# Mutating a minibinder against a DUF2867 protein

The target is a DUF2867 domain-containing protein from Pseudomonadota. Its binding site is a largely hydrophobic surface built mostly from helices, with strands and loops contributing a charged patch.

Target sequence: MNTPTAVAPPAGSRIALRLEGADFHDAWAIDAAEPSLSALGQFLKSARATPRWVDACMTLRNRAVQLVGLKNLGELSGIHPARPDADYRPGERVGIFTLFENTPDEVLLGDRDKHLDVVVSVHCARPAGQPVRVTVTTVVHTKNRLGRLYMLPVRPMHKLIAPSVLRAIGA

The binder has 64 residues and meets this site with two helices.

Starting sequence: SAEAAVREWRRIKARLYRRLRRLIESGASPEALHGAAMGFLLFFMLTKDAFFDAAEELEREREQ

Co-folded model of the target and the binder:
Amino acid sequence: MNTPTAVAPPAGSRIALRLEGADFHDAWAIDAAEPSLSALGQFLKSARATPRWVDACMTLRNRAVQLVGLKNLGELSGIHPARPDADYRPGERVGIFTLFENTPDEVLLGDRDKHLDVVVSVHCARPAGQPVRVTVTTVVHTKNRLGRLYMLPVRPMHKLIAPSVLRAIGA
Amino acid sequence: SAEAAVREWRRIKARLYRRLRRLIESGASPEALHGAAMGFLLFFMLTKDAFFDAAEELEREREQ
Repeated sequence: MNTPTAVAPPAGSRIALRLEGADFHDAWAIDAAEPSLSALGQFLKSARATPRWVDACMTLRNRAVQLVGLKNLGELSGIHPARPDADYRPGERVGIFTLFENTPDEVLLGDRDKHLDVVVSVHCARPAGQPVRVTVTTVVHTKNRLGRLYMLPVRPMHKLIAPSVLRAIGA
Repeated sequence: SAEAAVREWRRIKARLYRRLRRLIESGASPEALHGAAMGFLLFFMLTKDAFFDAAEELEREREQ
């Protein structure tokens, strides 16, 4: 059974260098259903599996709250177009995240502001004679009281969200 | 107002959390769980800046 498993962040990974001082981190792993994909390709596979009704509901809700308008709708469309993963450069937006690092075996994406930094890593391990193992690691550093308050309700929810999102990589 | 925006943000978040919990407890398909998780993640990240703006405004008002 190809089921998401809670694991430690991959040793020797680029995300491991960011663990010091983090207020929150976890990692979940699954065997890749498409082992030839790059690390960014695995990330995009999960992002593209988002049901279309979810995108529509978020667009309607955003209009009512007036927090995200048409610009954010464009960011969601950036997840869906078939674009070669080698064309993505550090600094670009990939969906709701900014791309920080893009190598064939590990991609780092996230968001940084004055309240907190979020970094998500997708790491591919390719042991000989074994399935490609994809690990998604999330690391959060809070920078002030508001950042810590923002993260309080997120902590318990992330243990439910992360494995659910990872499923698409193993399907 | 800043108070109303923060309250609405919290209400939407709580509703999304309860939906995800219910899907897990009912044994929902992996596809349904993925969709609910993505919906929450998108809401959370897309509204982060507005939440901080409103929360900072509330702190300024209380200092007066």

Every structure and effect on binding described here comes from computation, not experiment. In this ranked series of variants, each design adds one mutation to the template, the best design so far, and is compared with it.

## 1. Valine in place of Tyr17

With valine in place of Tyr17, the binder's predicted affinity is maintained. The tyrosine, on helix 1, lies against the target's Met157 and Leu160. Valine keeps only Met157, and the binder's Leu20 and Arg21 also lose touch with Leu160. A smaller hydrophobic side chain appears sufficient here but offers no advantage, so the starting sequence remains the template.

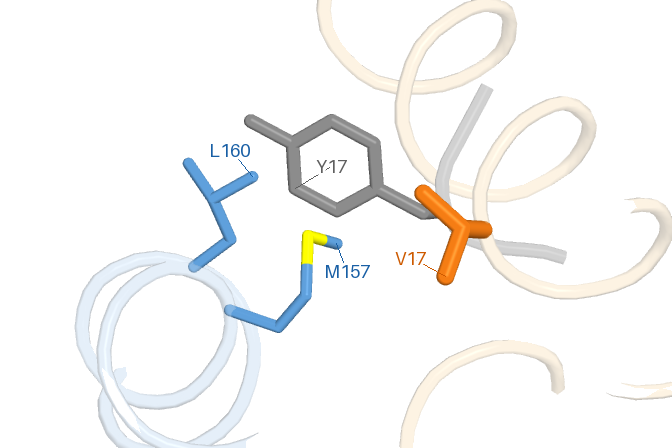
Valine (orange) in place of Tyr17 (gray), with the target's Met157 and Leu160 in blue. Dashes in these pictures mark polar contacts in a single prediction; some don't hold up in repeat predictions, and the text doesn't count them.

## 2. Arginine in place of His34

Modeling suggests that arginine in place of His34 loosens binding. The histidine, on helix 2, hydrogen-bonds to the backbone of the target's Ser46 and nestles among its Ala49, Val165 and Ala168. The variant cannot be placed reliably, so its contacts are unknown. A long, charged side chain may fit poorly in a niche that suits a compact ring.

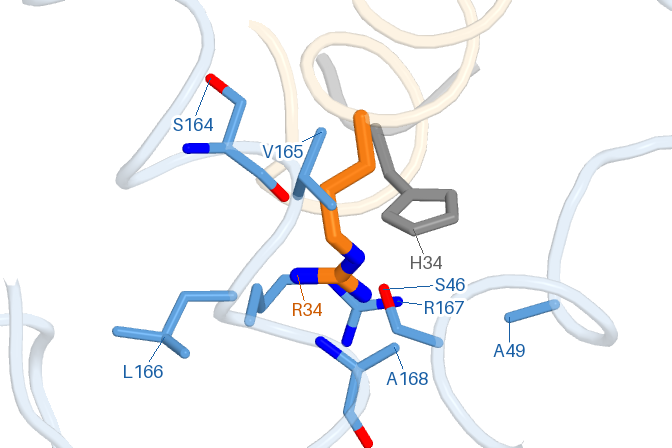
Arginine in place of His34, overlaid on the template's pose near the target's Ser46, Ala49, Val165 and Ala168.

## 3. Alanine in place of Leu41

Alanine in place of Leu41 seems, in the model, unfavorable to binding. This helix 2 leucine only grazes the target's Ile96, and the variant yields no trustworthy complex, so the contacts do not explain the loss. Perhaps leucine's bulk supports neighboring interface side chains.

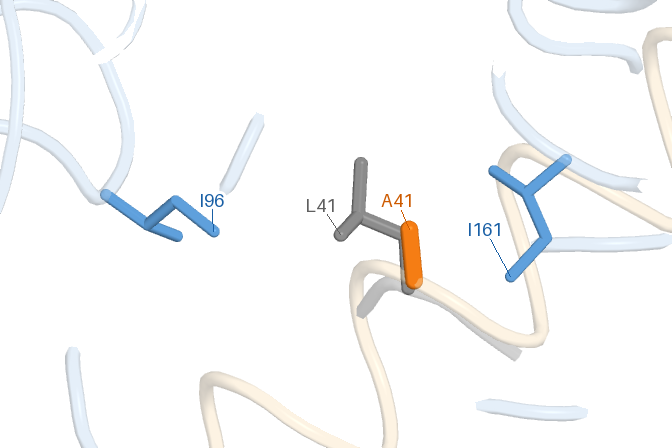
Alanine in place of Leu41, with the target's Ile96 and Ile161.

## 4. Arginine in place of Tyr17

For arginine in place of Tyr17, the computed verdict is a loss. The model gives no dependable arrangement to compare with tyrosine's contacts on the target's Met157 and Leu160. Since valine is tolerated, the likely trouble is a charge beside these nonpolar residues, more than the missing ring.

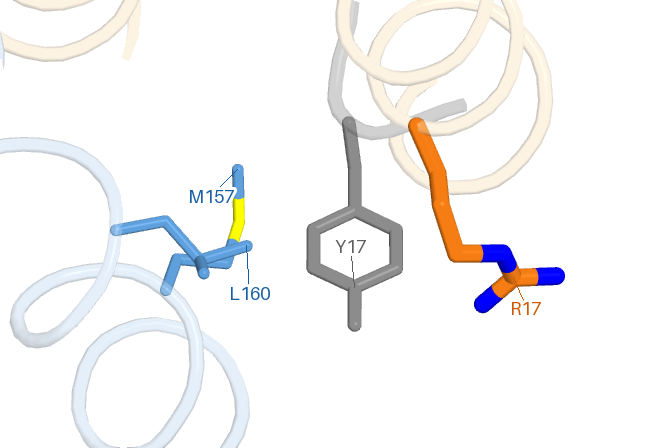
Arginine in place of Tyr17, overlaid on the template's pose beside the target's Met157 and Leu160.

## 5. Glutamine in place of Arg19

Against the template, glutamine in place of Arg19 is predicted to be about equivalent. The helix 1 arginine brushes the target's Trp53, while glutamine makes no lasting contact. The binder's His34 settles against the target's Ser46 without evident benefit. Position 19 looks peripheral, and the template is unchanged.

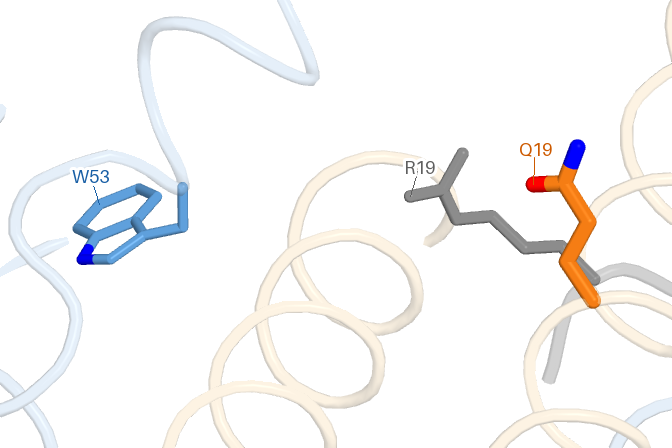
Glutamine in place of Arg19, with the target's Trp53.

## 6. Phenylalanine in place of Arg10

Phenylalanine in place of Arg10 greatly boosts predicted affinity. Arginine at this helix 1 position has no steady partner, whereas phenylalanine rests on the target's Leu149 and Pro153. Elsewhere, the binder's Trp9, Leu46 and Phe51 gain contact with the target's Pro153, Met58 and Leu149, respectively, while the binder's Arg21 lets go of the target's Leu160.

Leucine and proline offer nonpolar surfaces that suit an aromatic ring, so the gain probably comes from extending the hydrophobic interface. This design becomes the template.

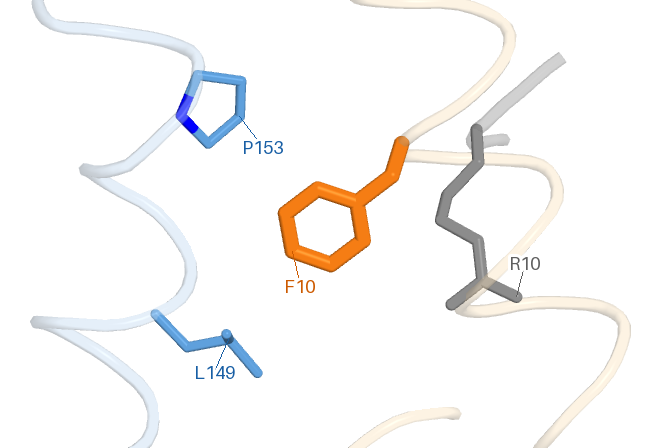
Phenylalanine in place of Arg10, with the target's Leu149 and Pro153.

## 7. Serine in place of Lys13

With serine in place of Lys13, predicted affinity increases sharply. Both residues touch the target's Pro153, so the contacts alone do not account for the difference. Position 13 sits one helical turn from the binder's Phe10, and removing a long, charged side chain may ease crowding or the cost of burying charge there. The serine joins Phe10 in the template.

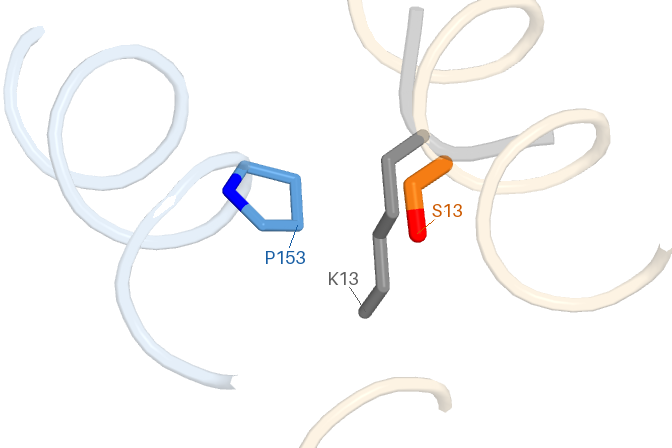
Serine in place of Lys13, with the target's Pro153.

## 8. Methionine in place of Phe52

The modeled complex suggests that methionine in place of Phe52 leaves binding essentially unchanged. The helix 2 phenylalanine contacts the target's His115, Leu116, Leu146, Gly147 and Tyr150. Methionine gives up Leu116 and Gly147, while the binder's Leu46 picks up the target's Leu73. A flexible hydrophobic chain apparently fills enough of this pocket, though the template keeps phenylalanine.

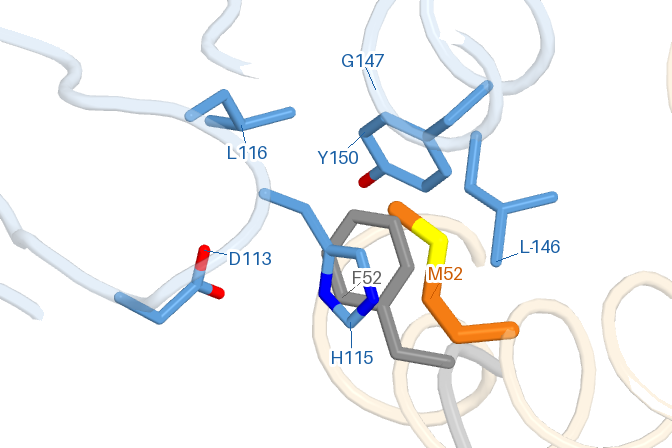
Methionine in place of Phe52, with the target's His115, Leu116, Leu146, Gly147 and Tyr150.

## 9. Tyrosine in place of Trp9

Tyrosine in place of Trp9 seems inconsequential for predicted binding. From helix 1, either ring leans on the target's Tyr150 and Pro153, and tyrosine adds a hydrogen bond to the backbone of Tyr150. That bond may only repay the cost of taking its partners out of water. Tryptophan stays.

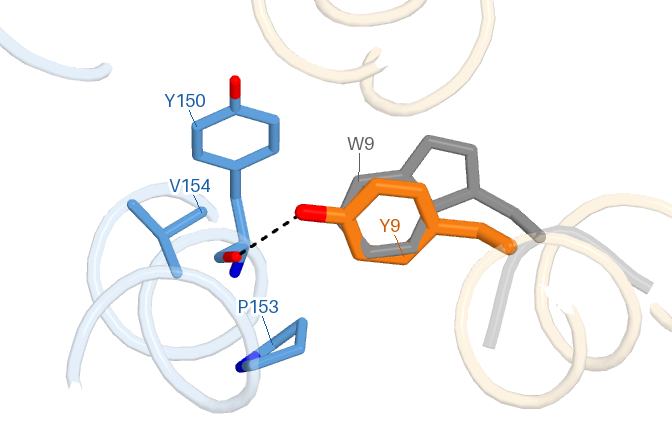
Tyrosine in place of Trp9, with the target's Tyr150, Pro153 and Val154.

## 10. Leucine in place of Phe52

For leucine in place of Phe52, the computed verdict is neutral. Leucine retains the target's His115 and Leu146 but loses its Leu116, Gly147 and Tyr150, and the binder's Ala55 slips off Leu146. As with methionine, partial hydrophobic filling appears to be enough. The mutation is not carried forward.

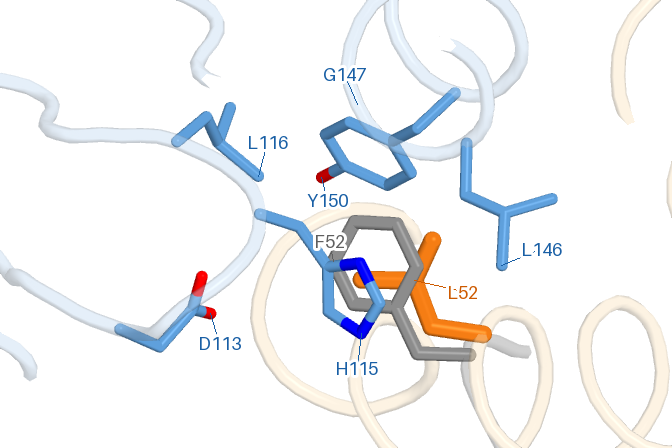
Leucine in place of Phe52, with the target's His115, Leu116, Leu146, Gly147 and Tyr150.

## 11. Glutamate in place of Gly35

Compared with the template, glutamate in place of Gly35 is predicted to bind about equally well. The helix 2 glycine lies just within reach of the target's Pro51 and Val54. Glutamate extends to the target's Arg52 and forms a salt bridge. Such pairs often add little when water competes for both charges, which may apply here. Glycine is retained.

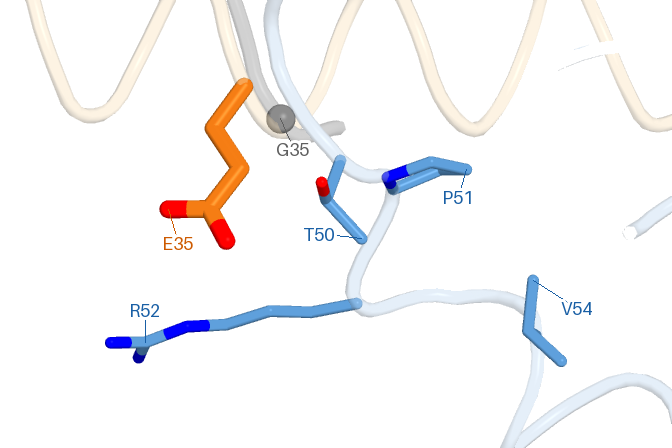
Glutamate in place of Gly35, with the target's Thr50, Pro51, Arg52 and Val54.

## 12. Valine in place of Leu42

Valine in place of Leu42 spares predicted affinity. The helix 2 leucine sits against the target's Ile96, whereas the shorter valine only skims its Asn72 and Leu76. The binder's His34 also gains a hydrogen bond to the target's Ser46. Either the changes offset each other or leucine's extra reach matters little. The template stands.

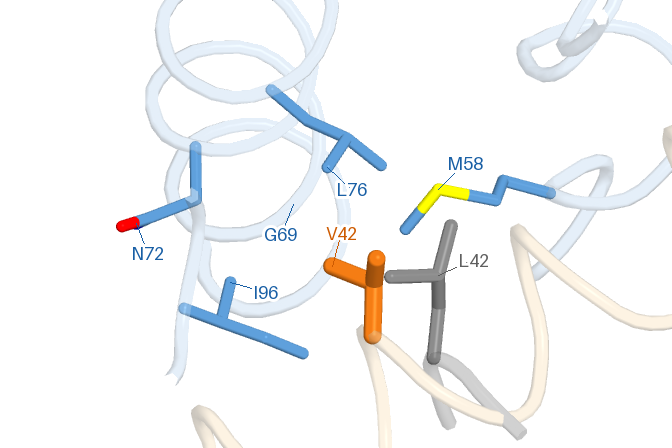
Valine in place of Leu42, with the target's Met58, Asn72, Leu76 and Ile96.

## 13. Valine in place of Gly35

With valine in place of Gly35, expected affinity holds steady. Glycine's faint contact with the target's Pro51 and Val54 gives way to a similarly faint one with its Trp53. Valine probably buries too little surface to matter, and it is not adopted.

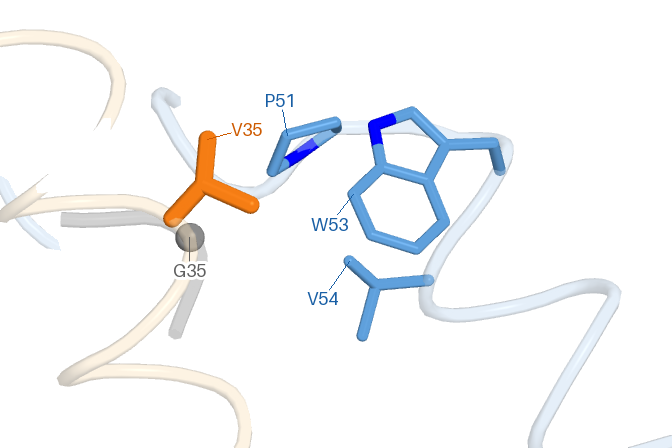
Valine in place of Gly35, with the target's Pro51, Trp53 and Val54.

## 14. Tyrosine in place of Leu16

The modeled complex suggests little change in binding with tyrosine in place of Leu16. The helix 1 leucine grazes the target's Met157, and tyrosine adds only a glancing touch on its Met58. The binder's His34, Phe40 and Leu46 gain contact with the target's Ser46, Ile161 and Leu73, respectively. These adjustments appear too minor to help, and leucine stays.

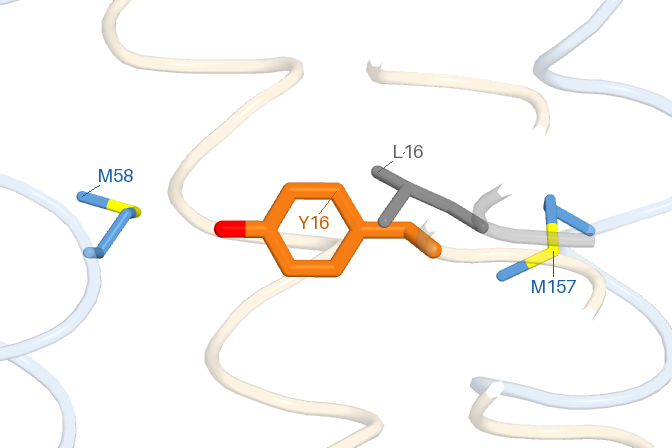
Tyrosine in place of Leu16, with the target's Met58 and Met157.

## 15. Alanine in place of Phe40

Alanine in place of Phe40 seems, in the model, favorable to binding. The helix 2 phenylalanine touches the target's Met157, yet the much smaller alanine meets both Met157 and Ile161. The binder's His34 gains contact with the target's Ser46, while the binder's Leu20 loses Met157. One reading is that removing the bulky ring lets the helix sit more comfortably on the target. This design becomes the template.

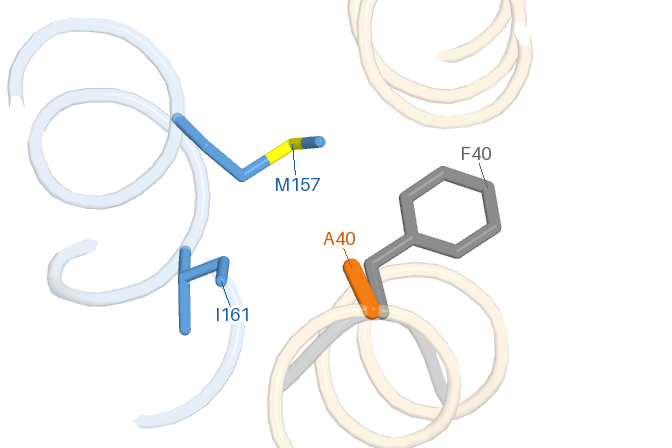
Alanine in place of Phe40, with the target's Met157 and Ile161.

## 16. Aspartate in place of Glu63

Aspartate in place of Glu63 receives a neutral computed verdict. Near the end of helix 2, glutamate only just reaches the target's Arg145, and the shorter aspartate has no stable partner. So marginal a contact probably contributes little. The template keeps glutamate.

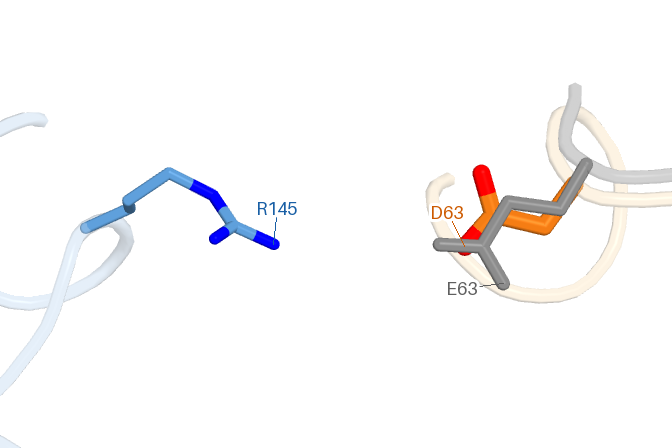
Aspartate in place of Glu63, with the target's Arg145.

## 17. Asparagine in place of His34

Relative to the template, asparagine in place of His34 gives weaker predicted binding. Histidine hydrogen-bonds to the backbone of the target's Ser46 and fits against its Ser46, Ala49, Thr50 and Val165. Asparagine bonds to the Ala49 backbone instead and loses that packing. Since arginine also fares worse, this niche seems to favor histidine's combination of ring shape and hydrogen bonding. Histidine stays.

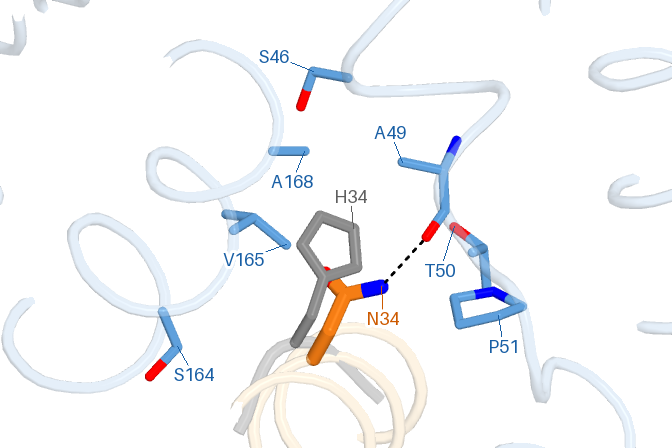
Asparagine in place of His34, with the target's Ser46, Ala49, Thr50 and Val165.

## 18. Tyrosine in place of Glu63

Tyrosine in place of Glu63 leaves predicted affinity about where it is. Glutamate's fleeting contact with the target's Arg145 disappears, and the ring finds nothing steady to replace it. Together with the aspartate result, this suggests that position 63 lies outside the working interface. The mutation is not kept.

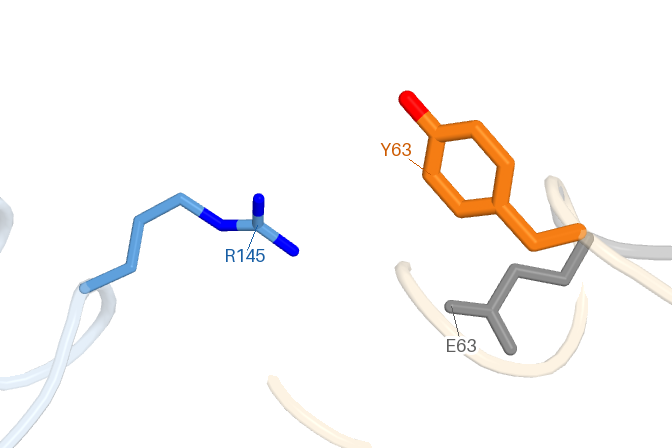
Tyrosine in place of Glu63, with the target's Arg145.

## What this target wants from a binder

The best overall is design 15, which carries phenylalanine in place of Arg10, serine in place of Lys13 and alanine in place of Phe40. Its interface is confidently modeled, and it is predicted to bind far better than the starting design.

Final sequence: SAEAAVREWFRISARLYRRLRRLIESGASPEALHGAAMGALLFFMLTKDAFFDAAEELEREREQ

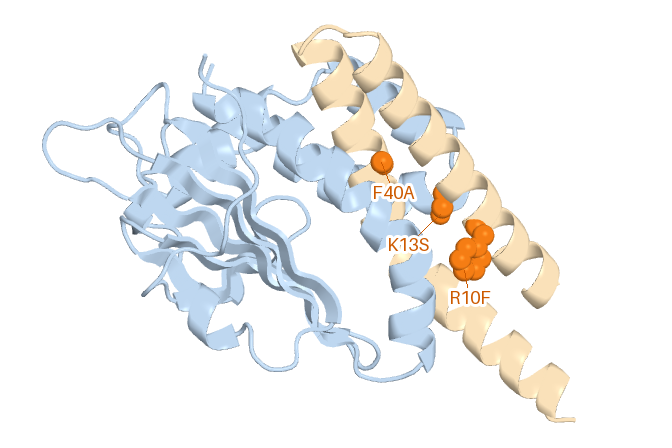
The final complex, with the target pale blue, the binder pale orange and the side chains of its Phe10, Ser13 and Ala40 as orange spheres.

The predictions favor well-fitted hydrophobic coverage of the target's helical stretch from Leu149 to Ile161. On the binder, that means aromatic rings at positions 9 and 10, small side chains at 13 and 40, and tyrosine or valine at 17. They also favor keeping Leu41, along with His34 in the niche beside the target's Ser46. Position 52 accepts phenylalanine, methionine or leucine.

Other binder residues carry the modeled interface but are untested here. Leu20, Ile24, Met38, Phe44, Met45 and Phe51 supply nonpolar contact. Lys48 pairs with the target's Asp111 and Asp113, Glu56 with its Lys114, and Glu59 with its Arg145.

On the binder, the predictions disfavor arginine at 10 or 17, lysine at 13, a bulky ring at 40, alanine at 41, and arginine or asparagine at 34. They are indifferent to the mutations tried at 16, 19, 35, 42 and 63. Overall, they reward matching side-chain size and character to the target's nonpolar surface more than adding an isolated hydrogen bond or salt bridge.